Client: What surface of the target does this binder cover?

Consultant: It lies across several strands and their connecting loops on a DUF6314 domain-containing protein from Pseudonocardiaceae. The 83-residue minibinder meets that surface with two helices and its own loops. All structures and binding outcomes here are computed predictions, not measurements.

Client: The target sequence is: MPFAITDLTAHFAGSWRLSREIVATDGEPIGTADGEAVFTVEDGVLVYRETGRMRLGAYTGPMSRTLRYHPAGGGRAAVHFDHGGFFHDLDLSTGAWATDHPCRDDIYRGEYLVLDAGHWRQEWVVTGPAKDHVITTRFTRG

The starting binder is: DEEVFEEPDNPDLFQFIKTPKDFARNVFDNSGVETVEDAYDAYDEAVKIIHILFDDPAIIAEFIAAAKEVLEEEIAEVKRKNQ

Call the best design so far the parent. In the first round, how does the binder with Asn30 to Ile stack up against it?

Consultant: Asn30, in the first helix, rests against target Ala58 and hydrogen bonds to its backbone. The variant is predicted to fall far behind, with no reliable bound arrangement. Isoleucine's side chain cannot make that bond, which is the likely cause.

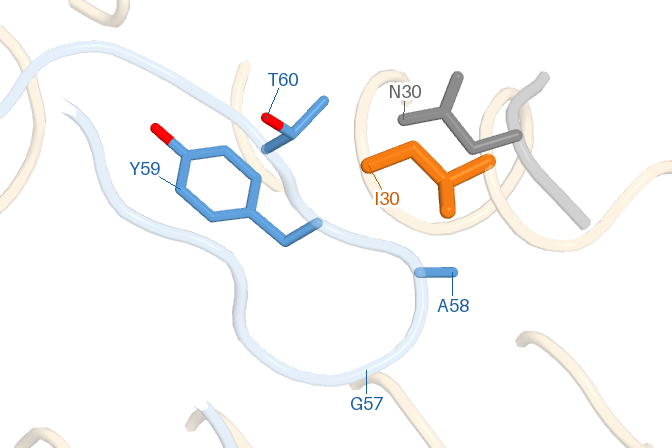
Asn30 to Ile, overlaid on the parent's pose near target Gly57, Ala58, Tyr59 and Thr60, with the old side chain gray, the new one orange and target residues blue. Each close-up shows one of several predicted models, with close polar atoms joined by dashes; the description keeps to bonds found in a majority of the models.

Client: Would Glu7 to Asp be expected to cost the binder any grip?

Consultant: Glu7, in a loop, only grazes target His101 and Pro102. The predicted grip stays about the same, so the parent stands. The pose shifts and Asp7 forms a salt bridge with target Arg104, but contacts elsewhere are both gained and lost, perhaps cancelling out.

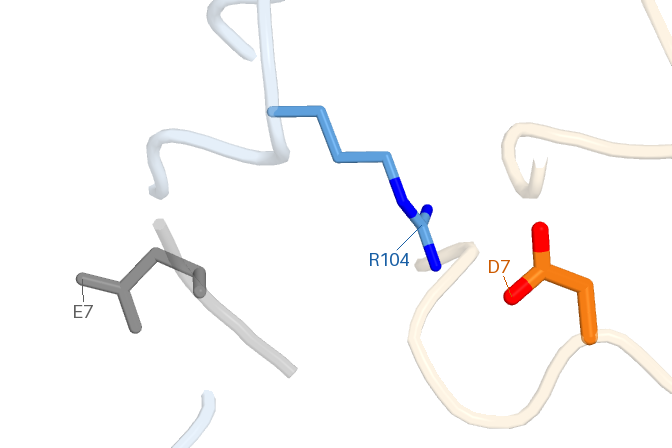
Glu7 to Asp beside target Arg104, with the parent overlaid on the new pose.

Client: What would you expect from Phe5 to Val together with Phe54 to Leu?

Consultant: Both are in loops. Phe5 has no lasting target contact, and Phe54 makes a backbone hydrogen bond to target Lys131. I expect weaker binding. That bond survives, but the binder shifts, and despite some new contacts its His51 loses a bond to the same lysine. Neither mutation can be blamed alone.

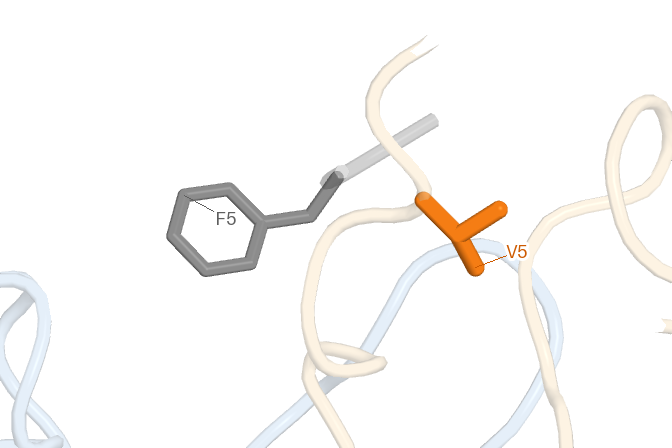
Phe5 to Val, with the parent overlaid on the new pose and no target residue near enough to draw.

Client: Is Glu7 to Gln plus Ile49 to Asn predicted to bind more tightly or more loosely?

Consultant: Glu7 skims target His101 and Pro102, while Ile49, in the second helix, sits against target Leu56 and Tyr59. Far more loosely, by prediction, and no dependable pose emerges. I suspect the polar asparagine suits that hydrophobic patch poorly, though the pair doesn't isolate it.

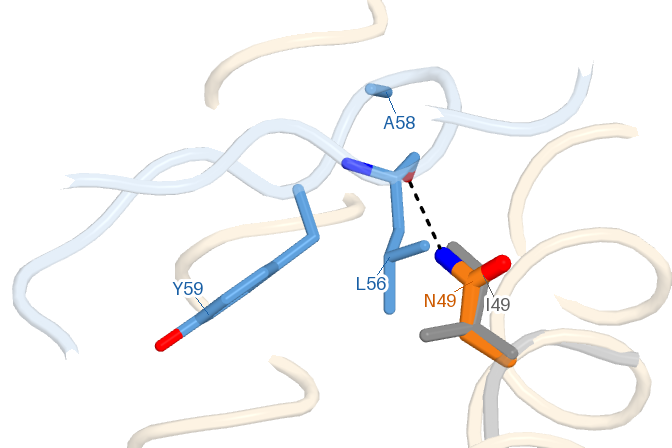
Ile49 to Asn near target Leu56, Ala58 and Tyr59.

Client: How does Asn26 to Glu with Val27 to Ile compare with the parent?

Consultant: Both first-helix residues lean on target Tyr59, and Asn26 also hydrogen bonds to the backbone of target Thr60. The prediction puts it far behind, without a convincing placement. Added charge, added bulk or both may disturb a close fit around the tyrosine.

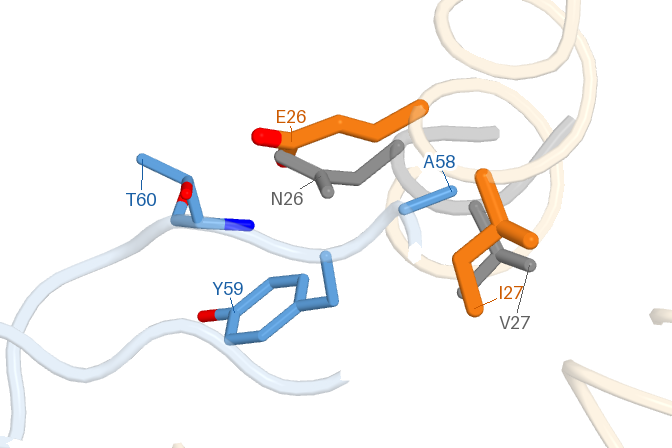
Asn26 to Glu and Val27 to Ile near target Ala58, Tyr59 and Thr60.

Client: Would the predicted hold loosen with Glu6 to Asp?

Consultant: Glu6 makes a salt bridge from its loop to target Arg104. No, the modelled hold is about the same, and the mutation isn't kept. The pose moves, but the shorter acid still reaches the arginine, which may be all this position needs.

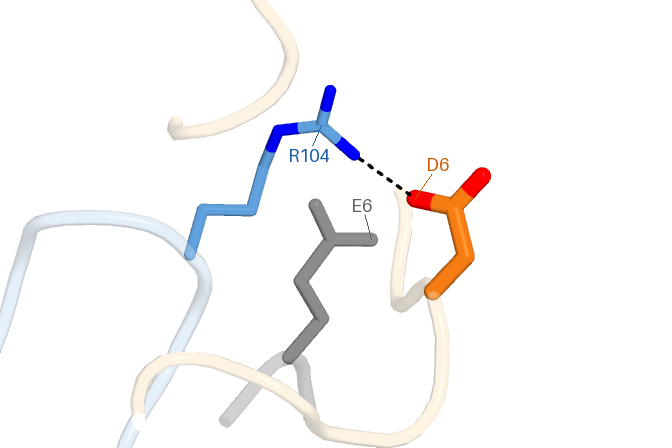
Glu6 to Asp beside target Arg104, with the parent overlaid on the new pose.

Client: What should Asp12 to Asn and Phe14 to Gln together do to binding?

Consultant: In the binder's early loop, Asp12 brushes target Ser64, Arg65 and Thr66, and Phe14 has no steady partner. The mutations are predicted to strengthen binding, and this variant becomes the parent. In a shifted pose, Asn12 meets target Tyr108, and Gln14 lightly touches target Met54, Met63 and Ser64. Binder Pro11 settles against target Phe87 and His101 and gains a backbone hydrogen bond to target Arg65. The loop seems better seated, though the credit belongs to the pair.

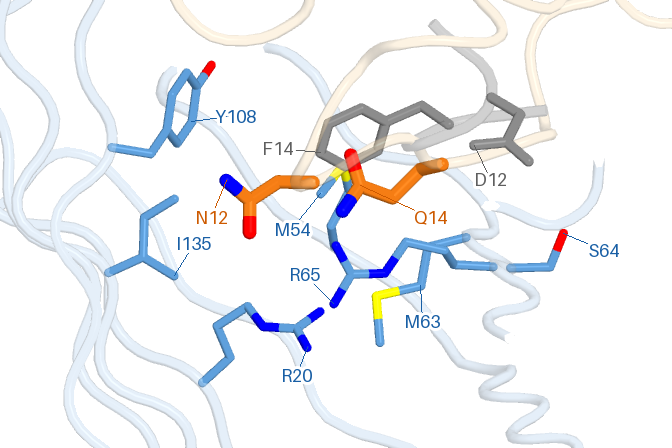
Asp12 to Asn and Phe14 to Gln near target Met54, Met63, Ser64, Arg65 and Tyr108, with the parent overlaid on the new pose.

Client: Is predicted binding tighter or looser with Phe16 to Asp?

Consultant: Phe16, further along that loop, lies on target Pro62 and Met63. Tighter, the prediction says, so the mutation is carried forward. Asp16 keeps both contacts and adds hydrogen bonds to target Ser64 and, backbone to backbone, target Pro62. A small polar residue probably lets the loop draw closer to this strand.

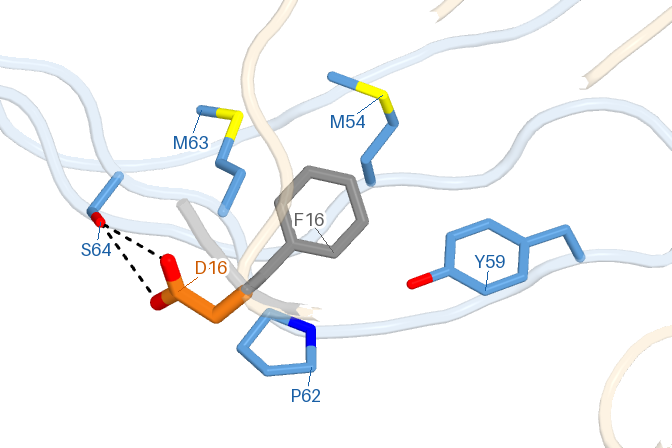
Phe16 to Asp near target Pro62, Met63 and Ser64.

Client: Where does Asn12 to Met stand against this parent?

Consultant: Asn12 now touches target Tyr108 and has a backbone hydrogen bond to target Arg65. Predicted binding is roughly level, so asparagine stays. Methionine keeps both and reaches target Trp124 and Ile135, while binder Asp9 leaves target Phe81, possibly offsetting the gain.

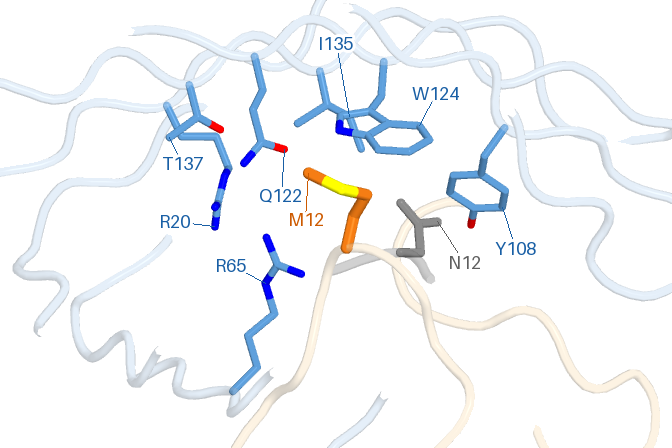
Asn12 to Met near target Arg65, Tyr108, Trp124 and Ile135.

Client: If Glu45 to Val were made, would you expect it to lose grip?

Consultant: Glu45, in the second helix, lies against target Gly57 and Ala58 and hydrogen bonds to the latter's backbone. Yes, the predicted grip loosens greatly. Valine scarcely reaches that alanine, and binder Asn12 loses its bond to target Arg65. A short nonpolar side chain apparently cannot secure this target loop.

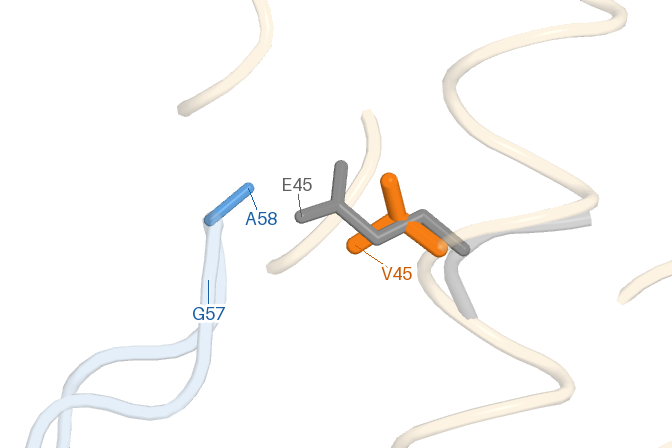
Glu45 to Val beside target Gly57 and Ala58.

Client: What do you expect of Phe23 to Leu combined with Glu45 to Ala?

Consultant: Phe23, in the first helix, presses on target Tyr59, and Glu45 holds target Gly57 and Ala58. I expect binding to weaken. Leu23 still meets the tyrosine, but Ala45 has no stable contact. The missing hydrogen bond is a plausible cause, though either mutation could contribute.

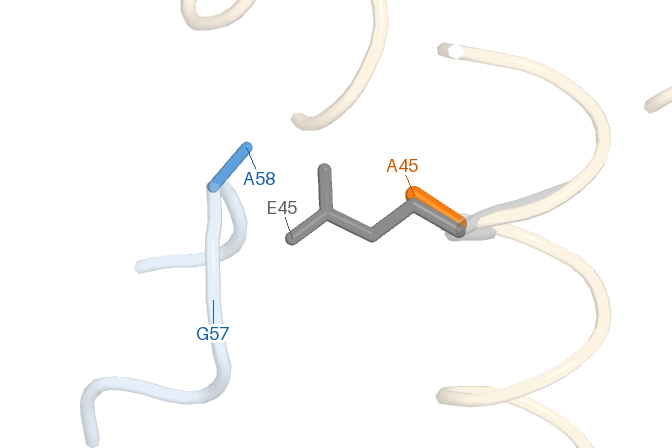
Glu45 to Ala beside target Gly57 and Ala58.

Client: And is Glu45 to Leu predicted to be tighter or looser?

Consultant: The glutamate offers both packing and a hydrogen bond at that target loop. Much looser, as modelled. Leucine preserves the packing on target Gly57 and Ala58 but not the bond, and binder Asp16 loses its backbone bond to target Pro62. Packing alone appears insufficient.

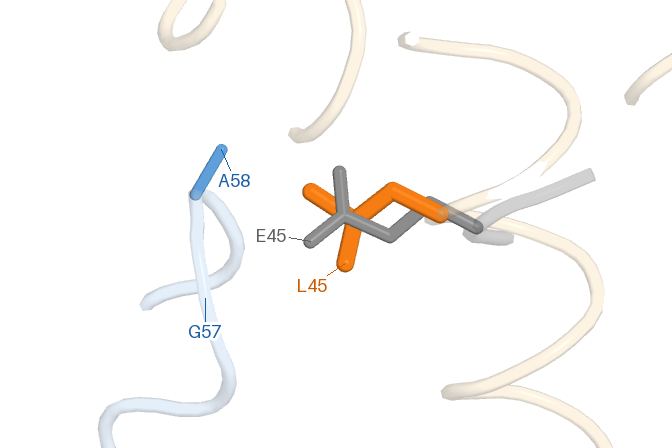
Glu45 to Leu beside target Gly57 and Ala58.

Client: How does Gln15 to Ala measure up?

Consultant: Gln15, in the early loop, contacts target Met54 and Tyr59, hydrogen bonding to the tyrosine. The variant is predicted to come out ahead and becomes the parent. Ala15 retains only the methionine contact, and binder Asn12 and Leu13 also lose interactions. The contacts don't explain this gain.

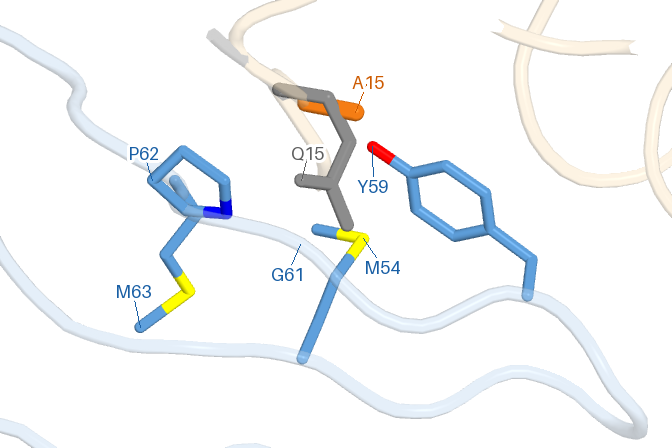
Gln15 to Ala near target Met54, Tyr59, Pro62 and Met63.

Client: Would Glu7 to Asp loosen this parent's predicted grip?

Consultant: Here Glu7 rests on target Phe81. No, the computed grip is about the same, and glutamate stays. Asp7 has no steady partner, and binder Asn10 replaces Asn12 against target Tyr108. Position 7 seems to contribute little.

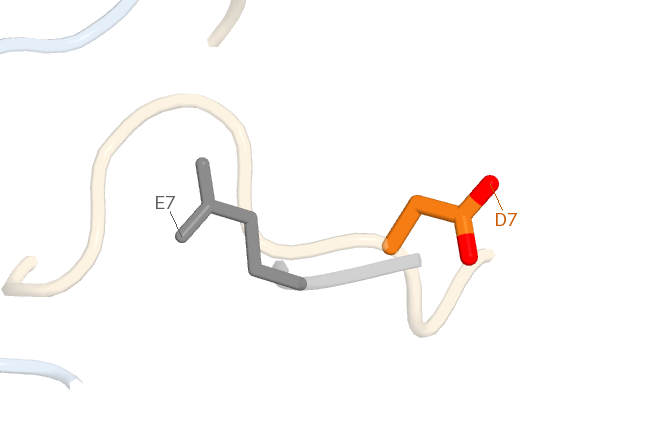
Glu7 to Asp, with the parent overlaid on the new pose and no target residue close enough to show.

Client: What, if anything, would Asp55 to Ser do?

Consultant: Asp55, in a loop after the second helix, touches target Cys103, hydrogen bonds to target Tyr108 and forms a salt bridge with target Lys131, but sits near the like-charged target Asp106. Probably nothing to predicted binding, so the parent stands. Ser55 instead touches target Arg104 and hydrogen bonds to target Asp106. Relief from repulsion may balance the lost bridge.

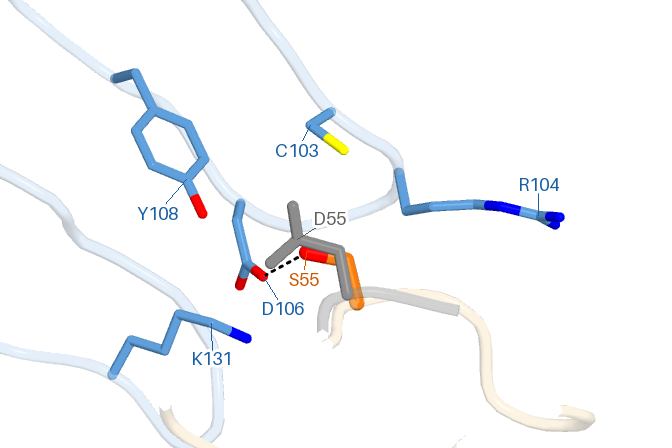
Asp55 to Ser among target Cys103, Arg104, Asp106, Tyr108 and Lys131.

Client: Is Glu45 to Ile predicted to bind more tightly or more loosely than the parent?

Consultant: Glu45 still touches target Gly57 and bonds to the backbone of target Ala58. More loosely, by prediction. Isoleucine only grazes the alanine, and gains in the binder's early loop apparently cannot replace the hydrogen bond, which every substitute tried here lacks.

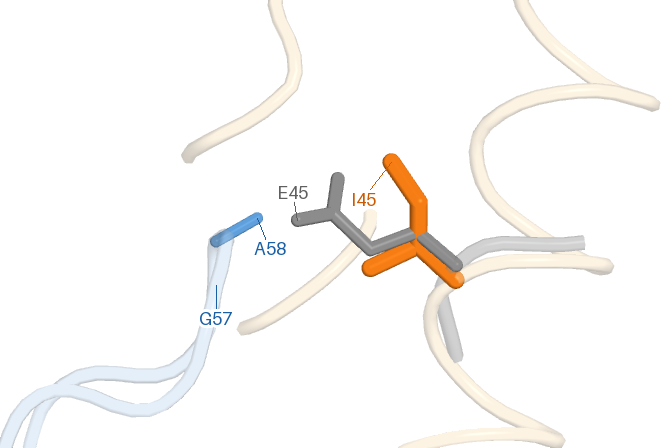
Glu45 to Ile beside target Gly57 and Ala58.

Client: How does Asn30 to Tyr stack up?

Consultant: Asn30 retains its contact and hydrogen bond with target Ala58. The variant is predicted to trail far behind, with no trustworthy pose. Tyrosine can hydrogen bond, but is probably too large to do so where the compact amide does.

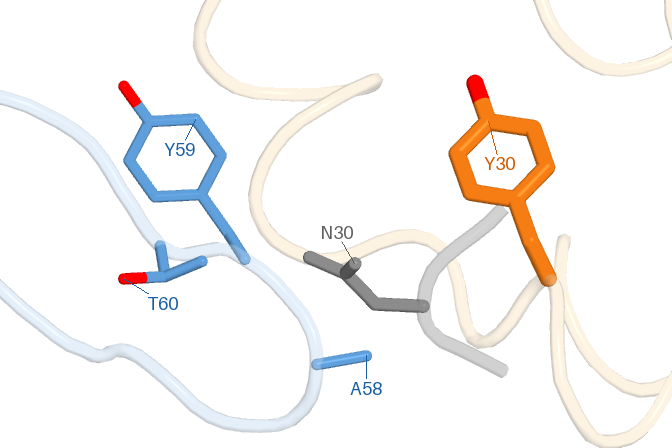
Asn30 to Tyr, overlaid on the parent's pose near target Ala58, Tyr59 and Thr60.

Client: Would the binder be expected to lose grip with Asp56 to Asn?

Consultant: Asp56, a loop residue, lies against target Arg104 and forms a salt bridge with it. No, the expected grip is about the same, and the parent stays. Asn56 keeps the contact without the charge, suggesting that this bridge adds little.

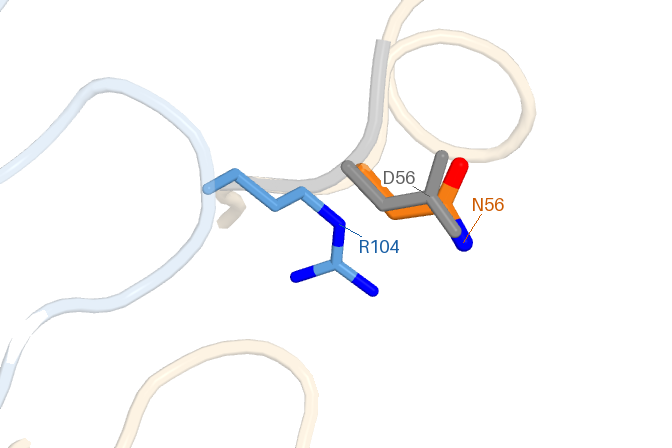
Asp56 to Asn beside target Arg104.

Client: Which design is best overall?

Consultant: The one carrying Asp12 to Asn, Phe14 to Gln, Gln15 to Ala and Phe16 to Asp. It is predicted to bind far better than the start, with a confidently modelled interface. Its sequence is: DEEVFEEPDNPNLQADIKTPKDFARNVFDNSGVETVEDAYDAYDEAVKIIHILFDDPAIIAEFIAAAKEVLEEEIAEVKRKNQ

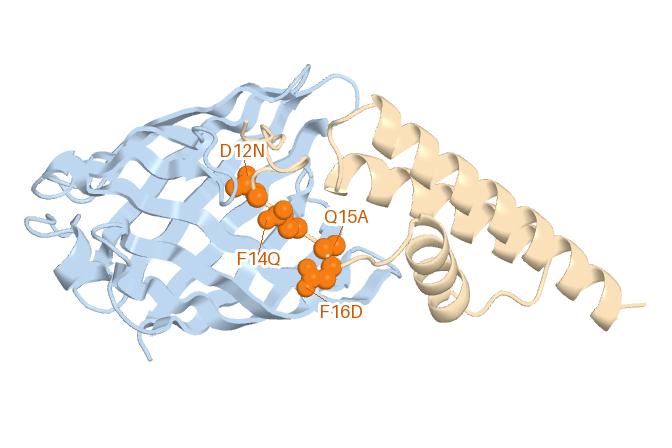
The whole final complex, with the target pale blue, the binder pale orange and side chains that differ from the start as orange spheres.

Client: So what does this target want from a binder?

Consultant: The predictions favor polar side chains that hydrogen bond to the backbone of target Ala58: a compact amide at binder position 30 and glutamate at 45. Nearby, they favor keeping binder Phe23, Asn26, Val27 and the hydrophobic Ile49 around target Tyr59, although that evidence comes from paired mutations.

In the binder's early loop, they favor Asn12 with Gln14, a small Ala15 and a polar Asp16 beside target Pro62 and Ser64, with binder Pro11 seated among the target's aromatic rings. Binder positions 6, 7, 55 and 56 tolerate the single changes tried, and 12 also accepts methionine, so an extra contact or salt bridge need not help. Above all, the predictions favor avoiding nonpolar side chains at binder position 45, and nonpolar or bulky ones at 30.